# Editing an antibody against ribosomal protein YlxQ

The target is ribosomal protein YlxQ from Eubacteriales: MVDSKISNLLGLAMRAGNIVSGEETCKKELKKSLYLVIVAEDASNNTKKVFSDKCSYYNVPLKFMGTKDALGHCIGKTSRATIGIKDKKLATVLLNCMNHIDICP

The starting antibody Fv, numbered sequentially along each chain: VH: EVQLVQSGAEVKKPGESLKISCKGSGYIFTNYNISWVRQMPGKGLEWMGFINGQNGYINYAPSFQGQVTISADKSISTAYLQWSSLKASDTAMYYCARRDIDARESGLDSWGQGTLVTVSS VL: DIQMTQSPSSLSASVGDRVTITCRASQSIDDRLAWYQQKPGKAPKLLIYAASTLQSGVPSRFSGSGSGTDFTLTISSLQPEDFATYYCQQNLQAPGTFGQGTKVEIK

Here is the predicted structure of the unmutated complex.
Amino acid sequence: MVDSKISNLLGLAMRAGNIVSGEETCKKELKKSLYLVIVAEDASNNTKKVFSDKCSYYNVPLKFMGTKDALGHCIGKTSRATIGIKDKKLATVLLNCMNHIDICP
Amino acid sequence: EVQLVQSGAEVKKPGESLKISCKGSGYIFTNYNISWVRQMPGKGLEWMGFINGQNGYINYAPSFQGQVTISADKSISTAYLQWSSLKASDTAMYYCARRDIDARESGLDSWGQGTLVTVSS
Amino acid sequence: DIQMTQSPSSLSASVGDRVTITCRASQSIDDRLAWYQQKPGKAPKLLIYAASTLQSGVPSRFSGSGSGTDFTLTISSLQPEDFATYYCQQNLQAPGTFGQGTKVEIK
């Protein structure tokens, strides 16, 4: 369940090279490269806990949204529990959309 | 209007317990971290630790780990700092301040007025 | 933990002077640095975040620069209300450590 505007933004971002996906890749990139982490709502409790703790530690925004299948589909991939946003401007637009749907482009 | 209102000044004796509060208003509490900052008389700012208002994650600076407890009650938009046994060296001004969880580059953009804690025999 | 070292610890200056304060991080913090002003008896006030972004309502005579480990706060023309203590803080990661402070006094 991913809003069509958010899905379109994620798809464009993937084609522009601004998305990383996969739990290990997102963990490696967290400290210096990521401006937003999105975790599937059906991700394991361990995955949710790990990213909650690490994102708080590194001051990286974290949102829970969609299913693993929905997130993978948004970026042209199979099931994905986590995706990371590498671009500051994109992360800001996505956060605004997730927090305030009425200002979503 | 964003406000962080702290509990009033405290005069205590060594060995007593204390819990001071920081109540937020005018914003969504769960969108922010709350940090506690100590300032000893005539000294600089010391970051003590924070609590994530969204997920409850807590981090302490090493010199404060095990010395204080940070907590929050998000149902009343309030963060707490507490000591189980005060020392005279705990005499200081204590500030709370918030940081936007969703703005990776943000600073502490709103501060409480401070709570003066005096611990003397 | 990331240590923050400010210099100088104090300085004396006259109204109209250009004042420069530096802050050095023990490891790269990219641009995750904030500057605060504290006047006696008052809570600190955020001046600059993201190394160079001016907080809303802060006079344009304040500016910040730097990236990585070396950062500078500049006051282009010191005003009477600018006599205060200034602190840097890293916010890359917990613990969000402060510098030791720089007291700006009237010469």

All structures and binding outcomes here were predicted computationally, and none was measured.

## CDR-H3 near target Lys88 and Asn59

What heavy-chain Glu105Val did in the first round was sharply reduce predicted binding. The glutamate had packed against target Lys88 and formed a salt bridge with it, whereas the valine variant could not be placed reliably. Valine is short and uncharged, so losing the charge pair was a likely cause.

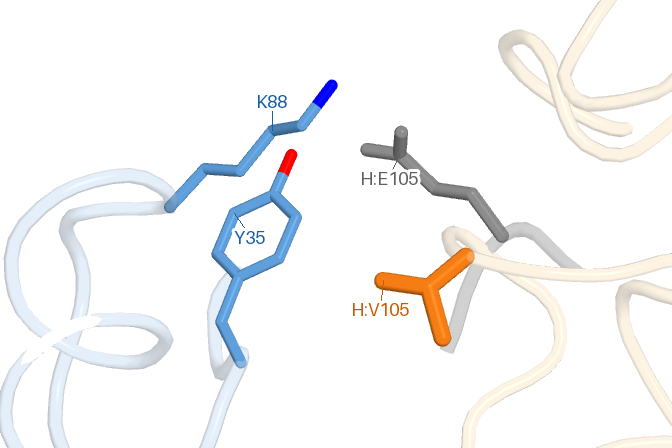
Heavy-chain Glu105Val near target Tyr35 and Lys88, with the old side chain gray, the new one orange and target residues blue. In every panel, a dashed line is a polar contact in that particular model; only those that persist from model to model count as bonds in the text.

For heavy-chain Arg104Tyr, the predicted change in binding was essentially none. Arginine had hydrogen-bonded to the backbone of target Leu30, Lys31, Leu34 and Tyr58 and packed against Asn59 and Val60. Tyrosine lay against target Tyr35 and Pro61 instead, and light-chain Gln27 lost its bond to target Lys31. Ring packing may have offset the missing bonds, but the starting design remained the current lead.

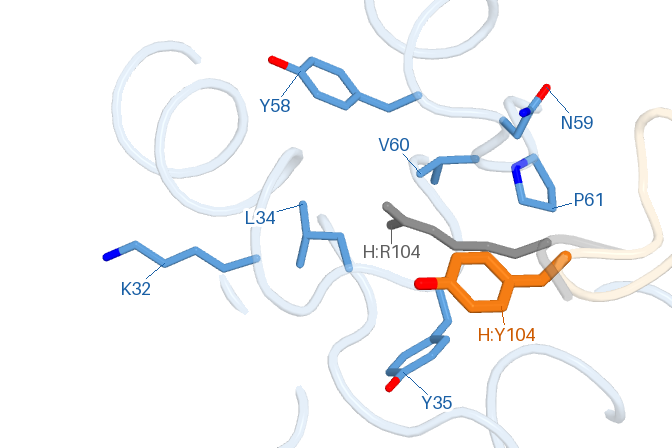
Heavy-chain Arg104Tyr among target Leu34, Tyr35, Tyr58, Asn59, Val60 and Pro61.

Carrying heavy-chain Arg99Gln, the modelled complex appeared less stable than the current lead. Arginine had both hydrogen-bonded to and packed against Asn59, in a target loop. The shorter glutamine only grazed that residue, suggesting that reach mattered.

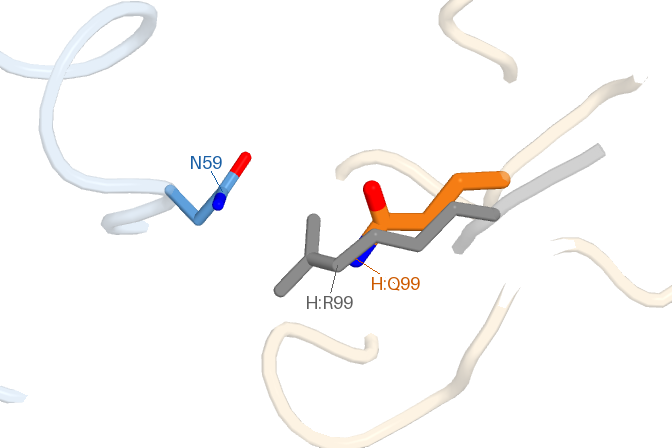
Heavy-chain Arg99Gln beside target Asn59.

## Around target Tyr57 and Lys63

The reading on light-chain Gln93Arg was a probable loss in predicted affinity. Arginine kept this CDR-L3 position's packing against target Tyr57 and Tyr58 and added a hydrogen bond to Tyr57. However, heavy-chain Arg104 lost its bonds to the backbone of target Leu30 and Tyr58, and light-chain Gln27 lost its bond to target Lys31. The local gain apparently came at a greater cost nearby.

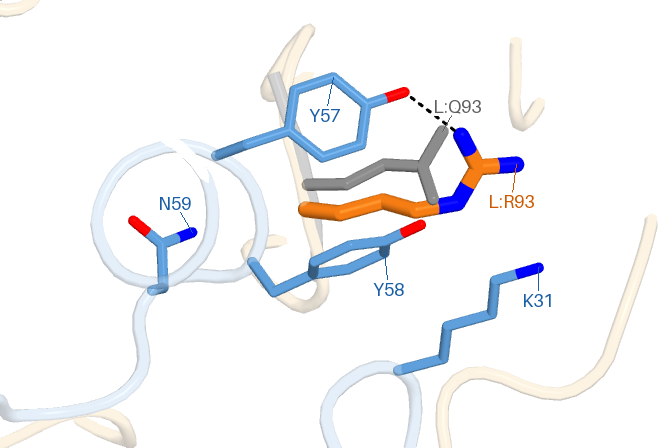
Light-chain Gln93Arg with target Lys31, Tyr57, Tyr58 and Asn59.

With heavy-chain Tyr57Trp and Arg104Val together, predicted binding deteriorated greatly. The CDR-H2 tyrosine had rested on Asp53 and Ser56 of a target helix, and the arginine had bonded to the target's backbone. No trustworthy pose emerged. Either the bulkier ring or the short, nonpolar valine could have been responsible.

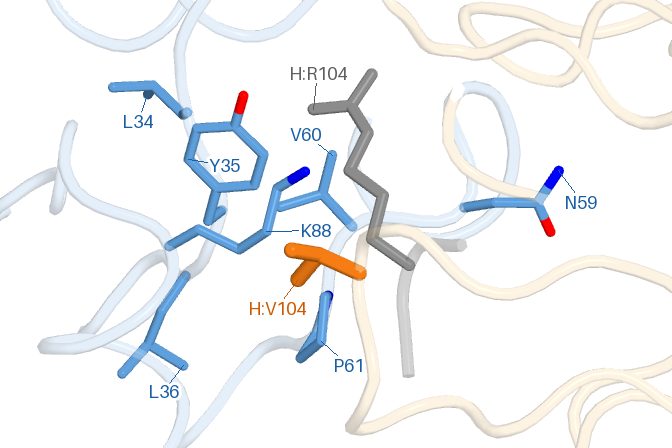
Heavy-chain Arg104Val near target Leu34, Tyr35, Asn59, Val60 and Pro61.

What heavy-chain Asp102Trp did was leave predicted binding about where it had been. Aspartate had formed a salt bridge with target Lys63, hydrogen-bonded to Asn99 and packed against Leu95. Tryptophan gave up the polar links and spread over target Pro61, Lys63 and Leu95. Their hydrocarbon surfaces suit a broad ring, which plausibly made the trade even. The edit was not kept in this round.

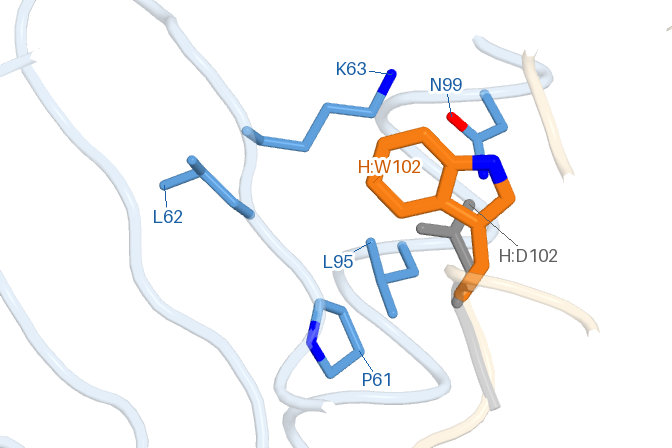
Heavy-chain Asp102Trp with target Pro61, Lys63, Leu95 and Asn99.

For heavy-chain Arg99Gln with Asp102Glu, the predicted change in binding was a large decrease, and the binder's placement became uncertain. The glutamine had already been unfavorable alone. Glutamate preserved the charge that had paired with target Lys63, but its extra length may have fitted poorly and added to the loss.

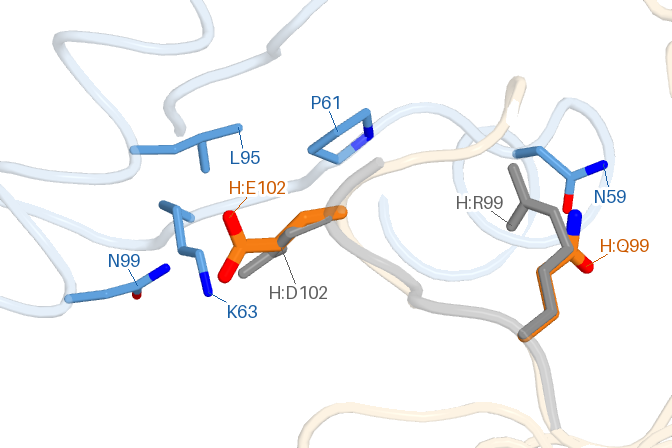
Heavy-chain Arg99Gln and Asp102Glu near target Asn59, Lys63, Leu95 and Asn99.

Carrying heavy-chain Tyr57Leu and Arg99Ser, the modelled complex appeared far less stable and had no dependable pose. The edits removed both the ring lying on target Asp53 and Ser56 and the long side chain reaching target Asn59. Their separate costs could not be told apart.

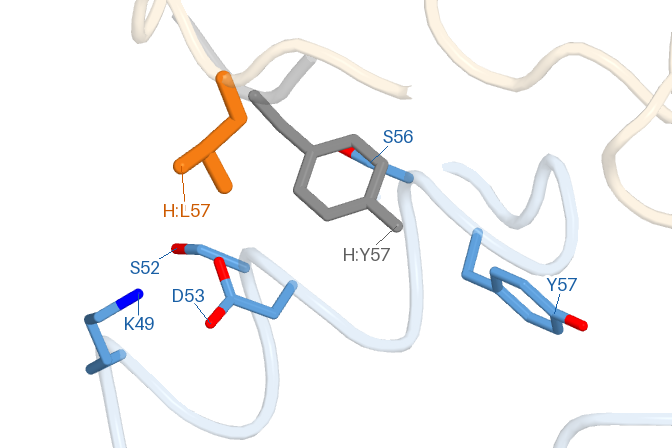
Heavy-chain Tyr57Leu near target Ser52, Asp53, Ser56 and Tyr57.

The reading on heavy-chain Asp102Gly with Glu105Trp was a steep loss in predicted affinity, with no credible binding geometry. The pair eliminated the acids that had bridged to target Lys63 and Lys88. Glycine also offered no replacement packing and may have loosened CDR-H3. The current lead was still the starting design.

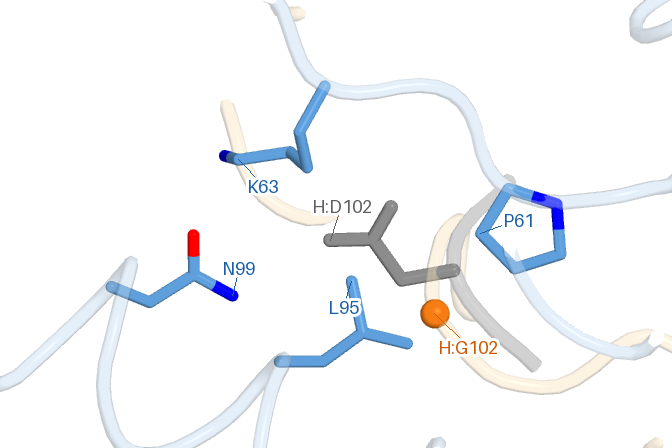
Heavy-chain Asp102Gly near target Pro61, Lys63, Leu95 and Asn99.

## The light-chain loops and neighboring CDR-H3

With light-chain Ala94Gly, predicted binding improved, and the variant became the current lead. Glycine lost alanine's packing against target Tyr57 but kept the backbone hydrogen bonds to it. Light-chain Gln93 gained a bond to target Lys31. Heavy-chain Arg104 picked up packing on target Tyr35 while losing its Val60 contact and its bonds to the Leu30 and Tyr58 backbone. This mixed exchange did not clearly explain the gain, though glycine's flexibility may have let CDR-L3 settle more comfortably.

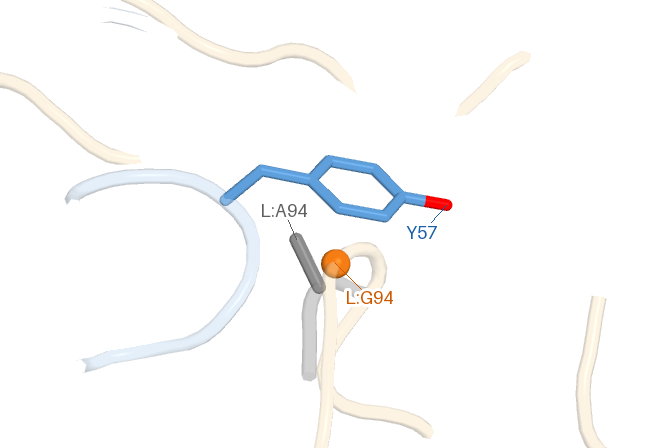
Light-chain Ala94Gly beside target Tyr57.

What heavy-chain Ile101Tyr and Glu105Pro did together was cut predicted binding severely, leaving the pose unresolved. Isoleucine had only brushed target Pro61, while glutamate had supplied the Lys88 salt bridge. Proline removed that charge and would constrain the loop, although the larger tyrosine could also have contributed.

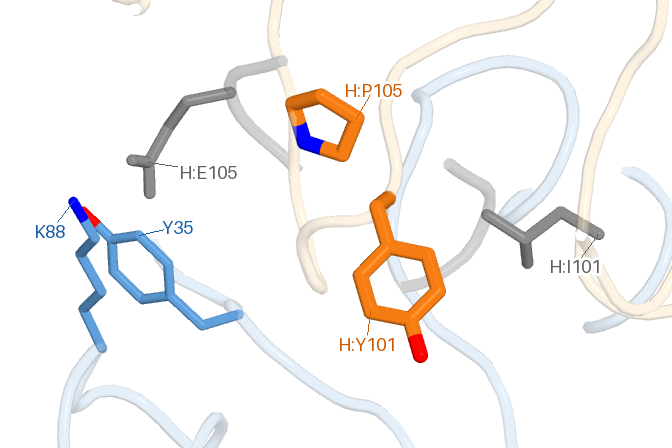
Heavy-chain Ile101Tyr and Glu105Pro with target Tyr35 and Lys88.

For light-chain Leu92Lys, the predicted change in binding was negligible, and the edit was dropped. Leucine's packing against target Lys31 gave way to a hydrogen bond with that residue's backbone. Light-chain Arg32 gained bonds to the backbone of target Tyr58 and Asn59, while light-chain Gln93 lost its bond to target Lys31. These changes seemed to cancel.

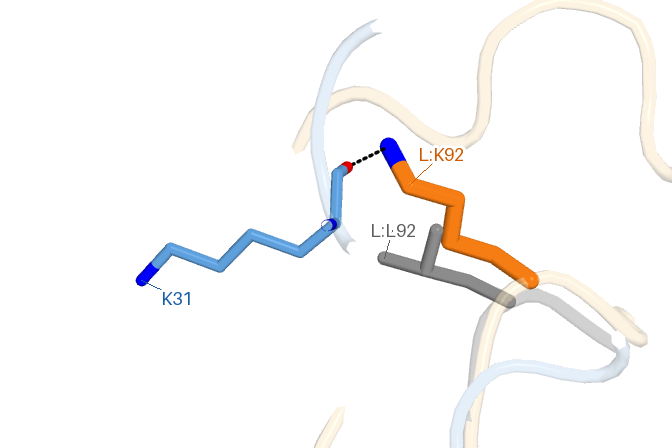
Light-chain Leu92Lys beside target Lys31.

Carrying light-chain Asp30Phe, the modelled complex appeared much less stable and could not be positioned with confidence. This CDR-L1 aspartate had made only marginal contact with target Lys32, too little to explain the drop. Lost attraction to the nearby lysines or crowding by the ring were both possibilities.

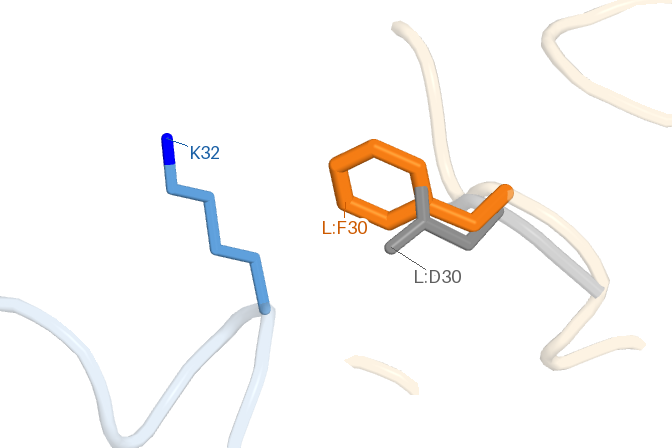
Light-chain Asp30Phe near target Lys32.

The reading on heavy-chain Asp102Trp with Ala103Asn was a probable gain in predicted affinity, and both joined Gly94 of the light chain in the current lead. Tryptophan again traded aspartate's polar links for packing across target Pro61, Lys63 and Leu95. Asparagine skimmed Pro61, where alanine had made no lasting contact. Heavy-chain Arg104 regained its bonds to the target Leu30 and Tyr58 backbone and packed against Asn59, hinting at a better-seated loop. Tryptophan alone had been neutral, but in an earlier design, so neither edit could take sole credit.

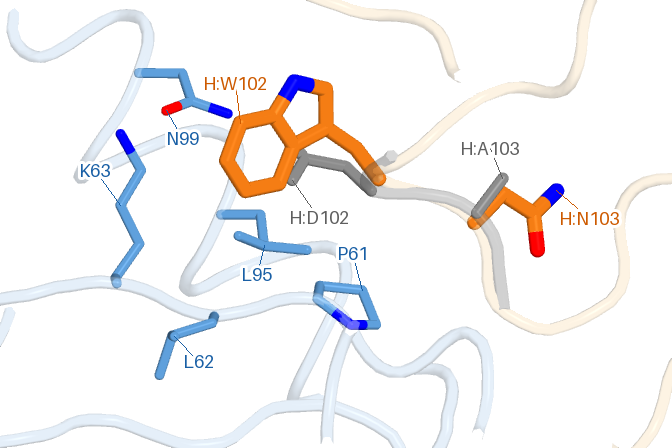
Heavy-chain Asp102Trp and Ala103Asn with target Pro61, Lys63, Leu95 and Asn99.

With light-chain Leu92Pro, predicted binding improved greatly, and this variant became the current lead. Leucine had packed against target Lys31 and Lys32, whereas proline merely grazed Tyr58. Across the interface, target Asn59 gained hydrogen bonds from heavy-chain Asn33 and the backbone of heavy-chain Asp100 and Asn103. Bonds were lost between heavy-chain Arg99 and target Asn59, heavy-chain Arg104 and target Tyr58, and light-chain Gln27 and target Lys31. Proline restricts backbone shape, so it may have worked indirectly, setting CDR-L3 in a way that let the heavy chain close around target Asn59.

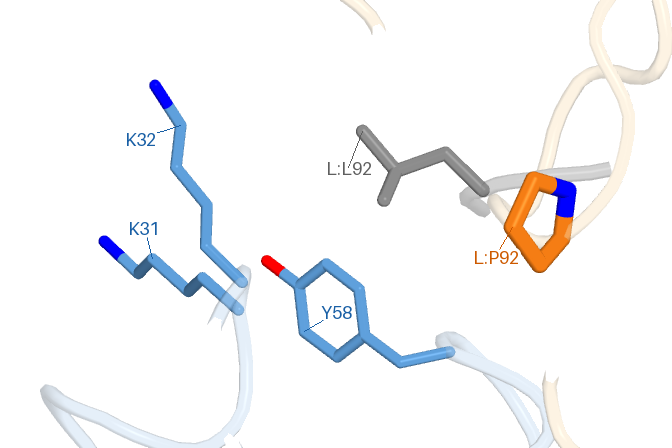
Light-chain Leu92Pro with target Lys31, Lys32 and Tyr58.

## CDR-H2 and the light-chain flank

What heavy-chain Tyr57Ile did was lower predicted binding substantially. Tyrosine had covered target Asp53, Ser56 and Tyr57, while isoleucine touched only Ser52 and Ser56. A branched side chain apparently could not replace the flat ring along this helix.

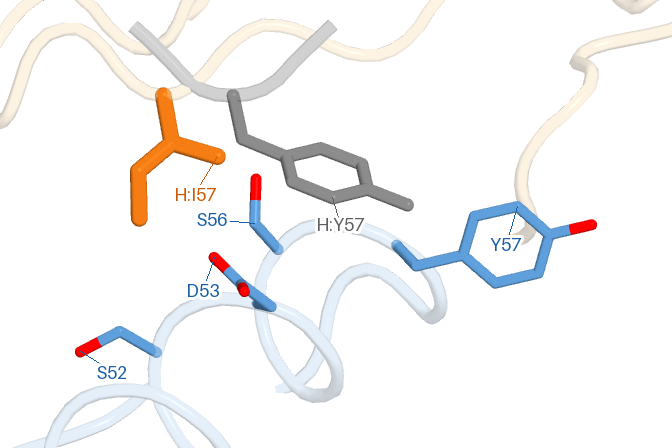
Heavy-chain Tyr57Ile with target Ser52, Asp53, Ser56 and Tyr57.

For light-chain Asp30Leu with Pro92Tyr, the predicted change in binding was a decrease, so neither was kept. Both made more contact than the residues they replaced: leucine packed against target Lys32, and tyrosine packed against Tyr58 and bonded to the Lys31 backbone. Light-chain Asn91 also gained a backbone bond to target Asn59. Yet heavy-chain Asn33 lost its bond to target Asn59, and heavy-chain Asn52 and Asn55 lost theirs to target Ser56. Extra light-chain contact may have displaced the heavy chain, though neither edit was isolated.

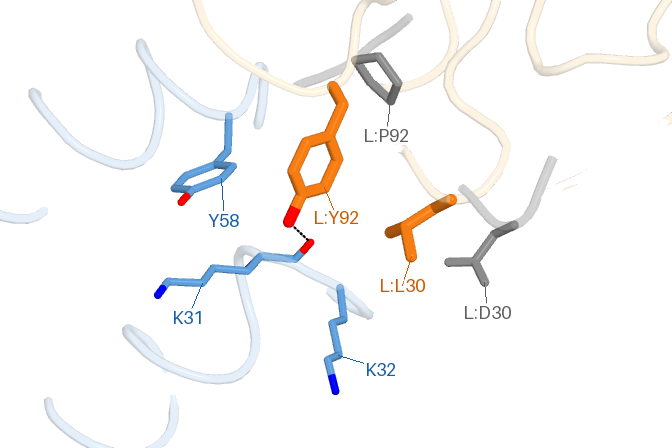
Light-chain Asp30Leu and Pro92Tyr with target Lys31, Lys32 and Tyr58.

## What the target asks of a binder

The best design overall combined heavy-chain Asp102Trp and Ala103Asn with light-chain Leu92Pro and Ala94Gly. Its interface was modelled confidently, and its predicted binding was far better than at the start.

Its sequence: VH: EVQLVQSGAEVKKPGESLKISCKGSGYIFTNYNISWVRQMPGKGLEWMGFINGQNGYINYAPSFQGQVTISADKSISTAYLQWSSLKASDTAMYYCARRDIWNRESGLDSWGQGTLVTVSS VL: DIQMTQSPSSLSASVGDRVTITCRASQSIDDRLAWYQQKPGKAPKLLIYAASTLQSGVPSRFSGSGSGTDFTLTISSLQPEDFATYYCQQNPQGPGTFGQGTKVEIK

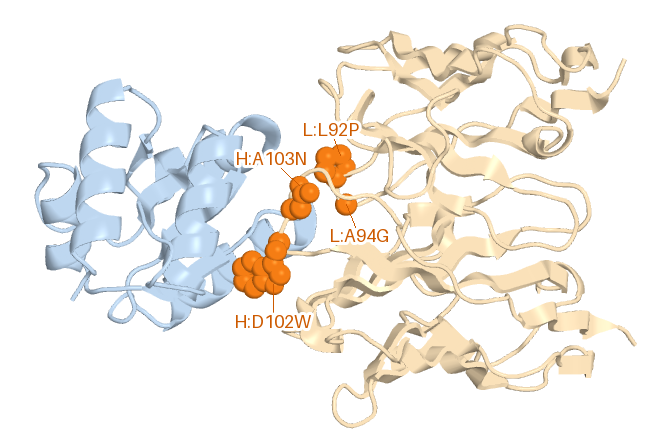
The whole final complex, with the target pale blue, the binder pale orange and side chains that differ from the start as orange spheres.

The predictions favored a polar enclosure for target Asn59, with hydrogen bonds from heavy-chain Asn33, Ser106 and the CDR-H3 backbone, and the long Arg99 packed alongside. On the neighboring target helix, they favored heavy-chain Tyr57 as a flat cover, with heavy-chain Asn52 and Asn55 bonding to target Ser56. Target Lys88 was best met by the acidic heavy-chain Glu105.

Other sites allowed a choice. Heavy-chain position 102 accepted aspartate for charge pairing or tryptophan for packing, the latter paired with Asn103 in the best design. Heavy-chain position 104 accepted arginine for backbone bonding or tyrosine for ring contact. In the light chain, the predictions favored Pro92 and Gly94, apparently more for loop shape than for side-chain contact.

They disfavored removing the acid at heavy-chain 105, shortening heavy-chain Arg99, replacing heavy-chain Tyr57 with an aliphatic residue, and placing phenylalanine at light-chain 30 or arginine at light-chain 93. Above all, they argued against adding local contacts at the expense of the heavy chain's hydrogen bonds.